# Reshaping an antibody against a Nif11-like leader peptide

The surface this antibody Fv covered combined greasy helical side chains with exposed loops and scattered charges. It belonged to a Nif11-like leader peptide family natural product.

Target sequence: MTTQENARKFLQRLADDDAYRAQVEKDPVGCLAEYGFKLDKAKAPARVKLPSSEEIKANIDQLSERISSTSGIYVFMV

Starting antibody: VH: QVQLVESGGGLVKPGGSLRLSCAASGFPLFLYDMTWIRQAPGQGLEWVSYILLIFDFEYYADSVKGRFTISRDNAKNSLFLQMNSLRVEDTAVYYCARLDEEEDGVVWGQGTTVTVSS VL: DIQMTQSPSSLSASVGDRVTITCRASQSIGNALNWYQQKPGKAPKLLIYAANILISGVPSRFSGSGSGTDFTLTISSLQPEDFATYYCQQMFYSFSVTFGQGTRLEIK

The predicted pose of the binder on its target:
């Protein structure tokens, strides 16, 4: 089960740490897995585009909540 | 007041291109998983493409991979579908939809019609 | 991709009948299965998500069951407004979305 606290920690770090942001851009699935968000690596994403640090900071409460409600991610976390 | 409005459909010859737009109002589009779904005349529903909230991971049905590109523009609160190398079998009504089964229902647009014909 | 096969493709039934529609996935999808109702000229309407959870406002005569590969939509007592086409739809961890071919429910 995805927790809102882990989502918030991930997003805060993504917004505050440029080196971590670069790491997420290279390995988004691996970085998400460290926070309990498992995605299927077998189907590689066609493209990765991250929100800006400003967008993350401005919306962090809503983003934290919405990540935990995505049904695709929830299926992976069982 | 939550609404999705598609536009950009039309008549195009095989091999041509179209760009569909989906304008969202009443909610911030980038906070949701968004999808394009199509329905050919007299046929069932067919998923086309999916874009994951926040990180914009993009997924495509095998039938459109390499030809279609989903995207969104947060400043315009809009979702797009760039359709290239169009084929007659791409003829359909195209819907954008907000997929979030854990909230009050799925929000569907009214659809925009794409006709691919010689 | 995961293929979704619905049975039957169409059926005729009378008001008051119990109706069962099945959906089979080509591989296990856990409970990641939705049911939609679509009337002519209208966008589809979500009825059930996560195999068996009714959307708010959907009448209790609708129910869903199943997990893994075999899923069922049941209408316990068919009403005139229930004549429509029904679709199952999977949304599995691979982020693919696939619909069944649909089941057309007609008045007898």

Every structure and binding change here came from computer prediction, and none was measured in the lab. Numbering runs sequentially along each chain. Antibody residues carry VH or VL, and unlabelled residues are the target's.

At the outset, CDR-H2 lay against F10, L32, L39 and the stretch from P45 to P51. CDR-H1 met the helix bearing N59, L63 and R66, while CDR-L3 reached I73 and F76. Each step was compared with the parent, the best design up to that point.

## 1. VH Y32→T/I54→Y/E103→Q

We began with VH Y32 resting on R66, VH I54 among P51, L63 and I67, and VH E103 without a steady partner. Against the target, these replacements made for a worse predicted binder. No reliable pose emerged. Tyrosine may have been too bulky at VH 54, but the three effects could not be separated.

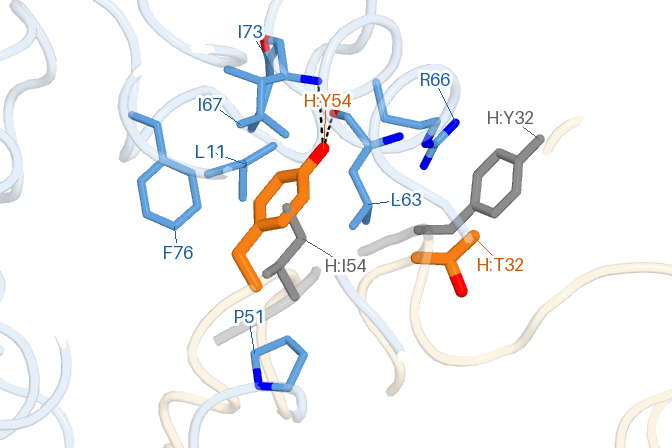
VH I54→Y and Y32→T near P51, L63, R66 and I67, with old side chains gray, new ones orange and target residues blue. These views use one predicted model apiece and draw its polar contacts as dashes; a bond that most other predictions lack is treated as absent in the text.

## 2. VH L31→E/Y32→R

VH L31 lay against Q62 and L63, and its neighbour VH Y32 against R66. This variant was predicted to bind far more weakly than the parent, and its placement was uncertain. Plausibly, glutamate suited L63 poorly and the new arginine repelled R66.

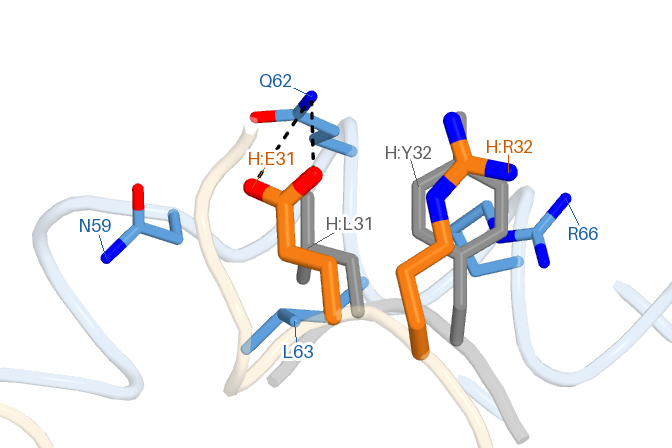
VH L31→E/Y32→R beside Q62, L63 and R66.

## 3. VH F57→W

VH F57 sat among P28, L32, L39, P45 and V48. The computed affinity showed a large improvement, and this design became the parent.

The pose shifted. Tryptophan touched P28, L39, A44 and P45 and hydrogen-bonded to the R47 backbone. VH F55 gained P28, although VH E101 lost its bond to S71 and VL F95 left L39 and I73. The indole probably offered both a broader greasy face and a donor that phenylalanine lacks.

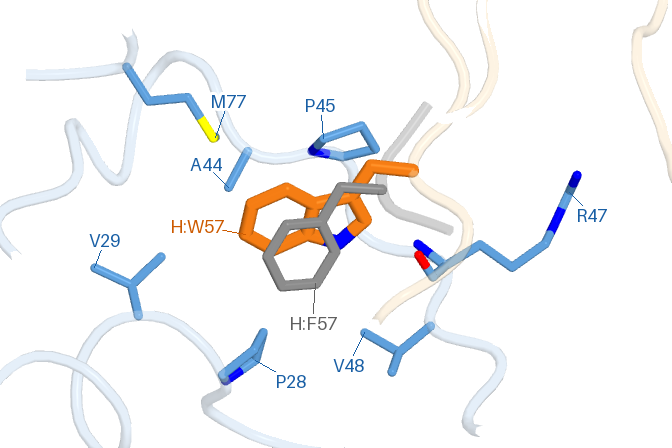
VH F57→W amid P28, A44, P45 and R47.

## 4. VH Y50→A/I54→R and VL F92→W

Of these three residues, only VH I54 had steady partners, now L11 and I67. Relative to the parent, predicted affinity was sharply lowered. There was no trustworthy pose to inspect, though a charge among hydrophobic side chains was a reasonable suspect.

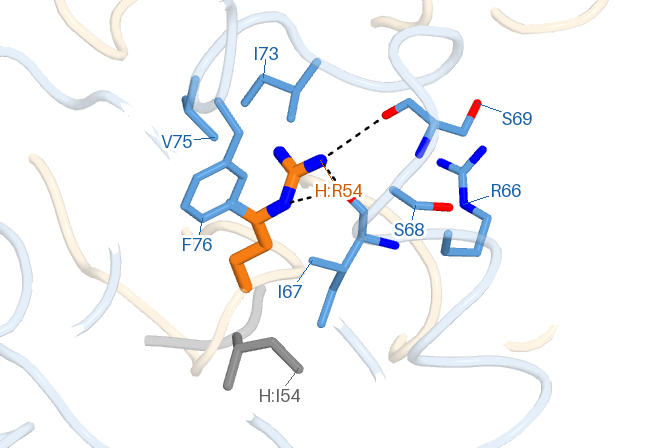
VH I54→R near R66, I67 and I73.

## 5. VH L52→N/W57→Y

VH L52 leaned on Y74, while VH W57 held its site between P28 and P45. Once these replacements were in, modelled affinity was much lower.

Asparagine found no lasting partner. Tyrosine kept L39, A44 and P45 but lost P28 and the backbone bond, and VH F55 slipped off V24 and P28. Either replacement could have loosened the loop's hydrophobic grip.

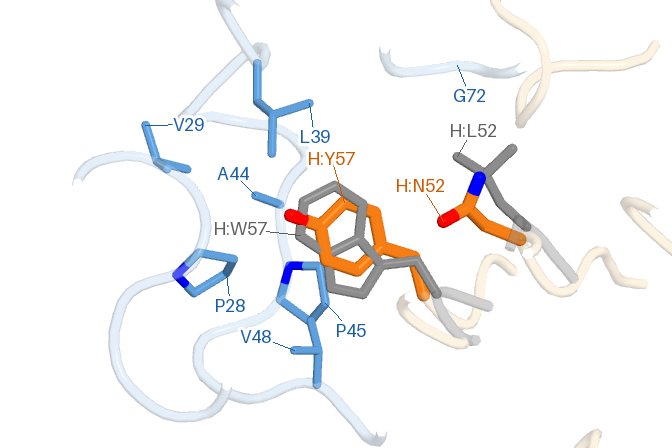
VH W57→Y/L52→N with P28, L39, A44 and P45.

## 6. VH E58→K/L99→I

VH E58 formed a salt bridge with R47, and VH L99 had no consistent contact. The pair made for a worse binder in the prediction. Lysine only grazed P45, and isoleucine brushed R66 and I73. A positive charge near R47 may have been unwelcome, beyond simply removing the bridge.

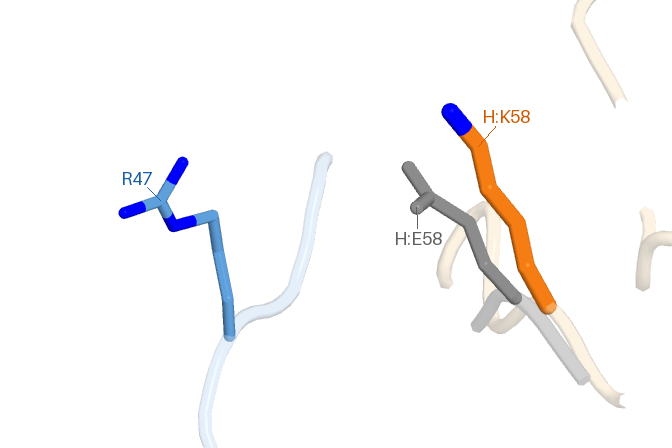
VH E58→K next to R47.

## 7. VH L31→W

Here VH L31 was nestled against N59, Q62 and L63. This variant was expected to bind more weakly than the parent. Tryptophan gained a hydrogen bond to N59 but gave up L63, which VH F30 picked up. The compact leucine apparently fitted this helix face better.

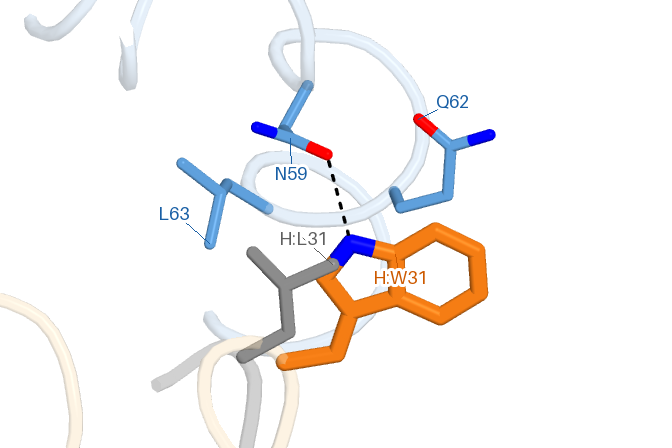
VH L31→W against N59, Q62 and L63.

## 8. VH I54→L/E101→Y and VL F95→L

VH I54 touched L11 and I67, VH E101 had no stable partner, and VL F95 rested on K43. Computed affinity improved on the parent's, and all three replacements were carried forward.

VH L54 met P51 and I67, VH Y101 reached S71, and VL L95 stayed on K43. Elsewhere, VH F30 gained P51, VH D56 gained K49 and VL A32 gained F76. Closer packing overall was a likely explanation, with no single replacement earning the credit.

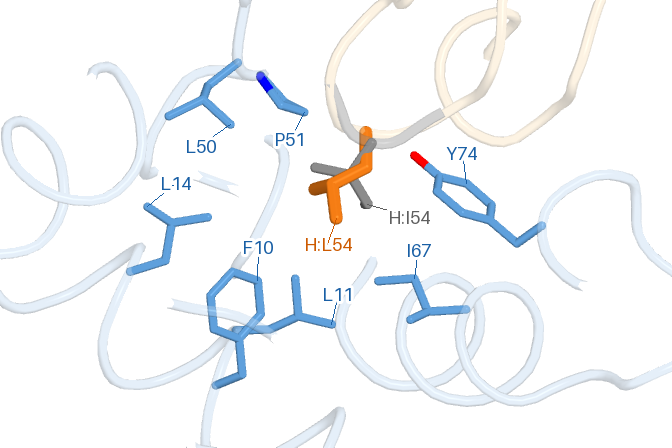
VH I54→L near L11, P51 and I67.

## 9. VH D56→A/E58→G and VL M91→S

VH D56 lay along K49, VH E58 paired with R47, and VL M91 contacted I73 and F76. Predicted affinity was neither clearly raised nor lowered, so the parent stayed.

All those contacts faded, while VH L54 gained L11 and L50. The R47 bridge thus looked dispensable, suggesting that the loss in step 6 arose from the lysine itself or its companion replacement.

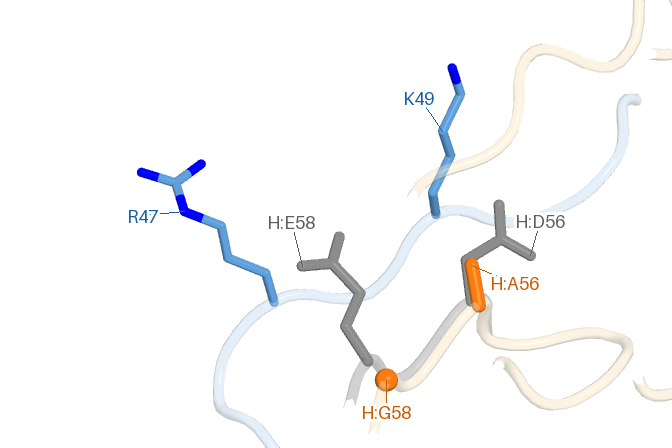
VH E58→G/D56→A beside R47 and K49.

## 10. VH L54→A and VL Y49→F

VH L54 pressed on P51 and I67, whereas VL Y49 only skimmed S71. With both replaced, expected affinity was far lower.

Alanine scarcely reached K49, P51 and L63, and VL F49 held no contact. VH F55 also lost V24 and P28. An underfilled site at VH 54 seemed the likelier cause, although it was not tested alone.

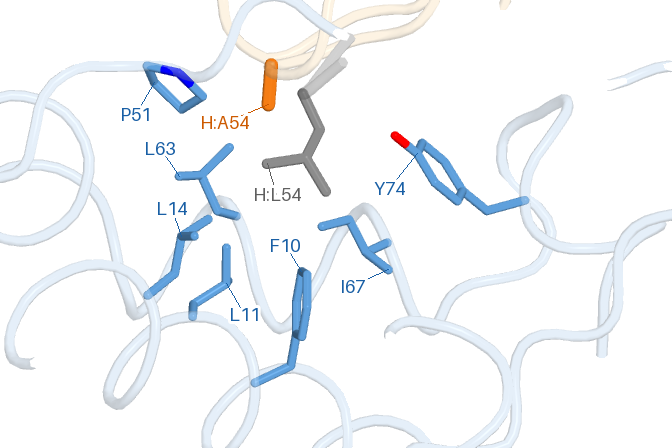
VH L54→A near P51, L63 and I67.

## 11. VH Y32→D and VL A32→R

VH Y32 lay against R66 and hydrogen-bonded to it, while VL A32 touched F76. Together the replacements made for a better predicted binder, which became the parent.

Aspartate formed a salt bridge with R66. Arginine kept F76 and bonded to the T70 backbone, and VL F92 gained G72, though some VH packing on I73 and Y74 disappeared. Either the charge pairing or arginine's longer reach could have helped.

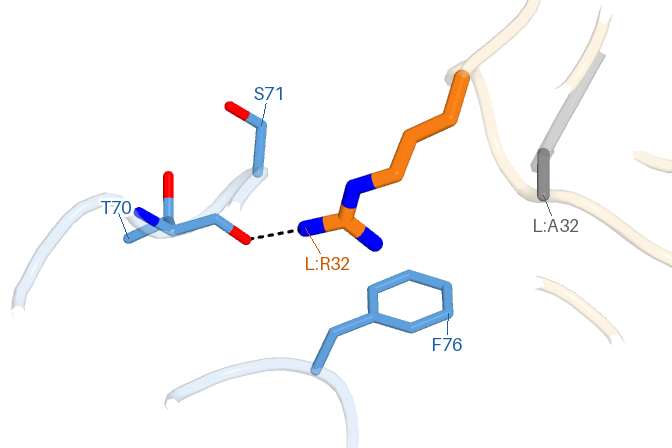
VL A32→R with T70, S71 and F76.

## 12. VH L52→Y

In this parent, VH L52 sat on I73. The variant was predicted to bind much more weakly.

Tyrosine made no steady contact, and the disturbance spread: VH L53 lost R66, VL R32 lost T70 and VL F92 lost G72. Since asparagine had also lost contact here, the site probably needed a nonpolar side chain of modest size.

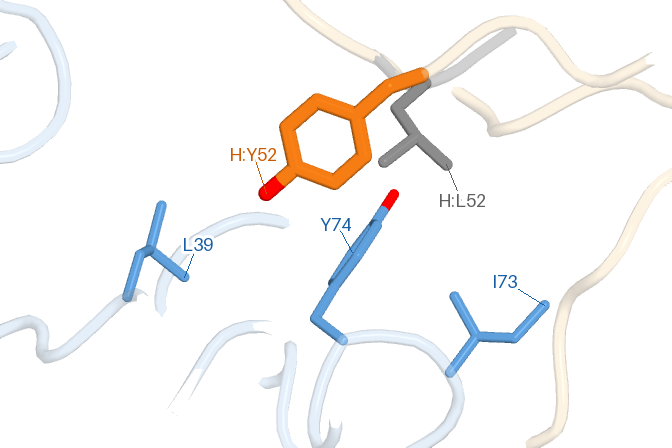
VH L52→Y near L39, I73 and Y74.

## 13. VH Y101→S and VL Y93→F

VH Y101 rested on S71, and VL Y93 on F76. Computed affinity showed no real departure from the parent, which was retained. Serine let go of S71, while phenylalanine still met F76. Neither the VH 101 ring nor the VL 93 hydroxyl appeared essential.

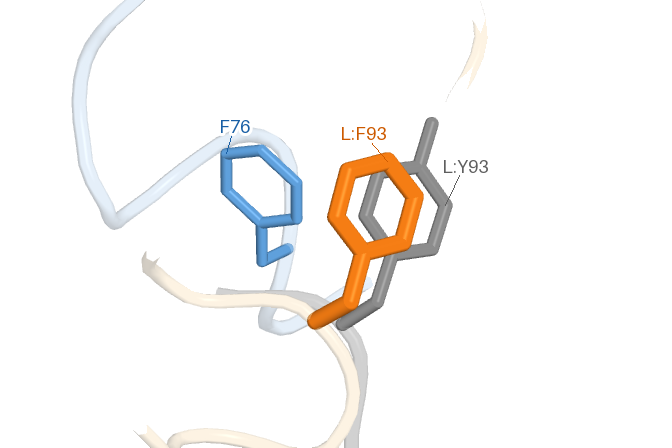
VL Y93→F beside F76.

## 14. VL L95→N

VL L95 lay against K43. Relative to the parent, modelled affinity was lowered.

Asparagine hardly reached K43, and the VL contacts from R32 to T70, F92 to G72 and Y93 to F76 were lost. Leucine, like the earlier phenylalanine, may have steadied this side of the interface by covering lysine's hydrocarbon stem.

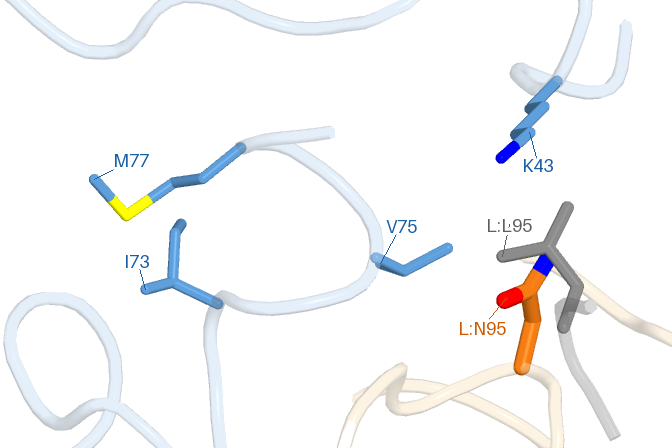
VL L95→N near K43, I73 and M77.

## 15. VH D56→L/E102→M

VH D56 contacted K49, and VH E102 just brushed S71. Once both were replaced, predicted affinity was much lower, with no dependable pose. Alanine had been tolerated at VH 56, so lost charge there was an unlikely explanation. Leucine's bulk or the methionine may have mattered, but the cause stayed open.

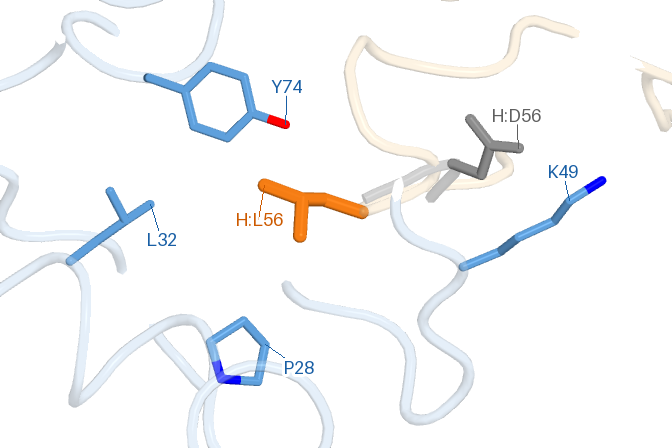
VH D56→L, laid onto the parent's pose, near P28, L32, K49 and Y74.

## 16. VH F30→Y/L52→Y/L54→I

VH F30 touched P51, E55 and N59, VH L52 touched I73, and VH L54 touched L11, P51 and I67. These replacements made for a far worse computed binder that could not be placed with confidence. Tyrosine at VH 52 had been costly alone and might have sufficed, whereas isoleucine at VH 54 had served in earlier parents.

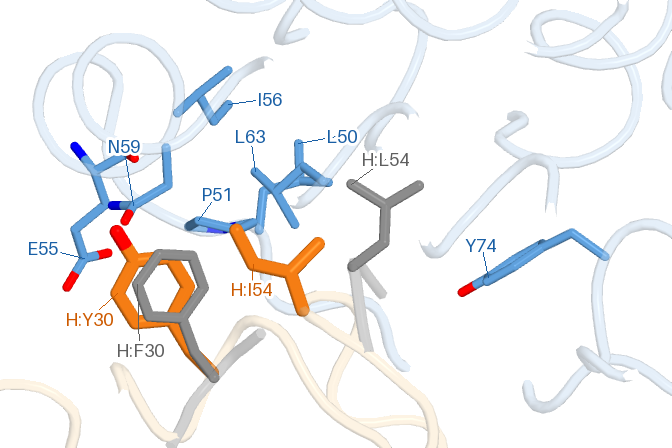
VH L54→I/F30→Y, overlaid on the parent's pose, near P51, E55, N59 and L63.

## The resulting design and its target

The best design came from step 11, carrying VH Y32→D/I54→L/F57→W/E101→Y and VL A32→R/F95→L. Its interface was confidently modelled, and it was predicted to bind far better than the start.

Final sequence: VH: QVQLVESGGGLVKPGGSLRLSCAASGFPLFLDDMTWIRQAPGQGLEWVSYILLLFDWEYYADSVKGRFTISRDNAKNSLFLQMNSLRVEDTAVYYCARLDYEEDGVVWGQGTTVTVSS VL: DIQMTQSPSSLSASVGDRVTITCRASQSIGNRLNWYQQKPGKAPKLLIYAANILISGVPSRFSGSGSGTDFTLTISSLQPEDFATYYCQQMFYSLSVTFGQGTRLEIK

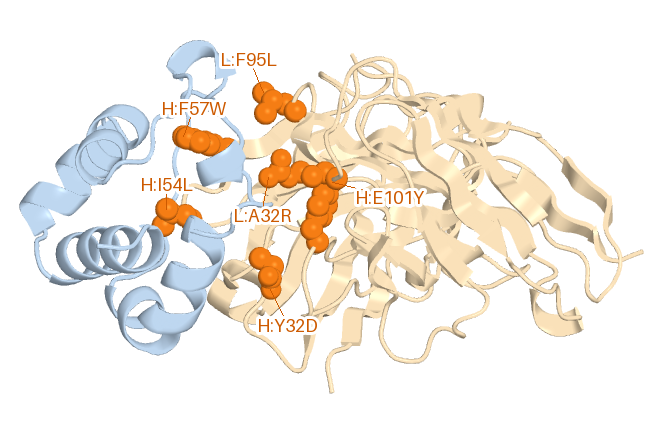
The whole final complex, with the target pale blue, the antibody pale orange and side chains differing from the start as orange spheres.

Above all, the predictions favored a hydrophobic CDR-H2. Tryptophan at VH 57, the only replacement that helped by itself, covered P28, L39 and P45 and finally bonded to the P45 backbone. VH F55, never varied, lay among F10, L32 and L50. Mid-sized aliphatic side chains suited VH 52 against I73 and VH 54 against P51 and I67.

Around that core, they favored leucine at VH 31 on L63 and a nonpolar VL 95 on K43. Aspartate at VH 32 facing R66 and arginine at VL 32 reaching T70 were supported as a pair, while the R47 salt bridge and the VH 101 ring seemed optional.

They argued against extra bulk at VH 31 or 52 and asparagine at VL 95. More tentatively, since these came in combinations, they disfavored tiny, aromatic or charged residues at VH 54, and positive charges facing R47 or R66.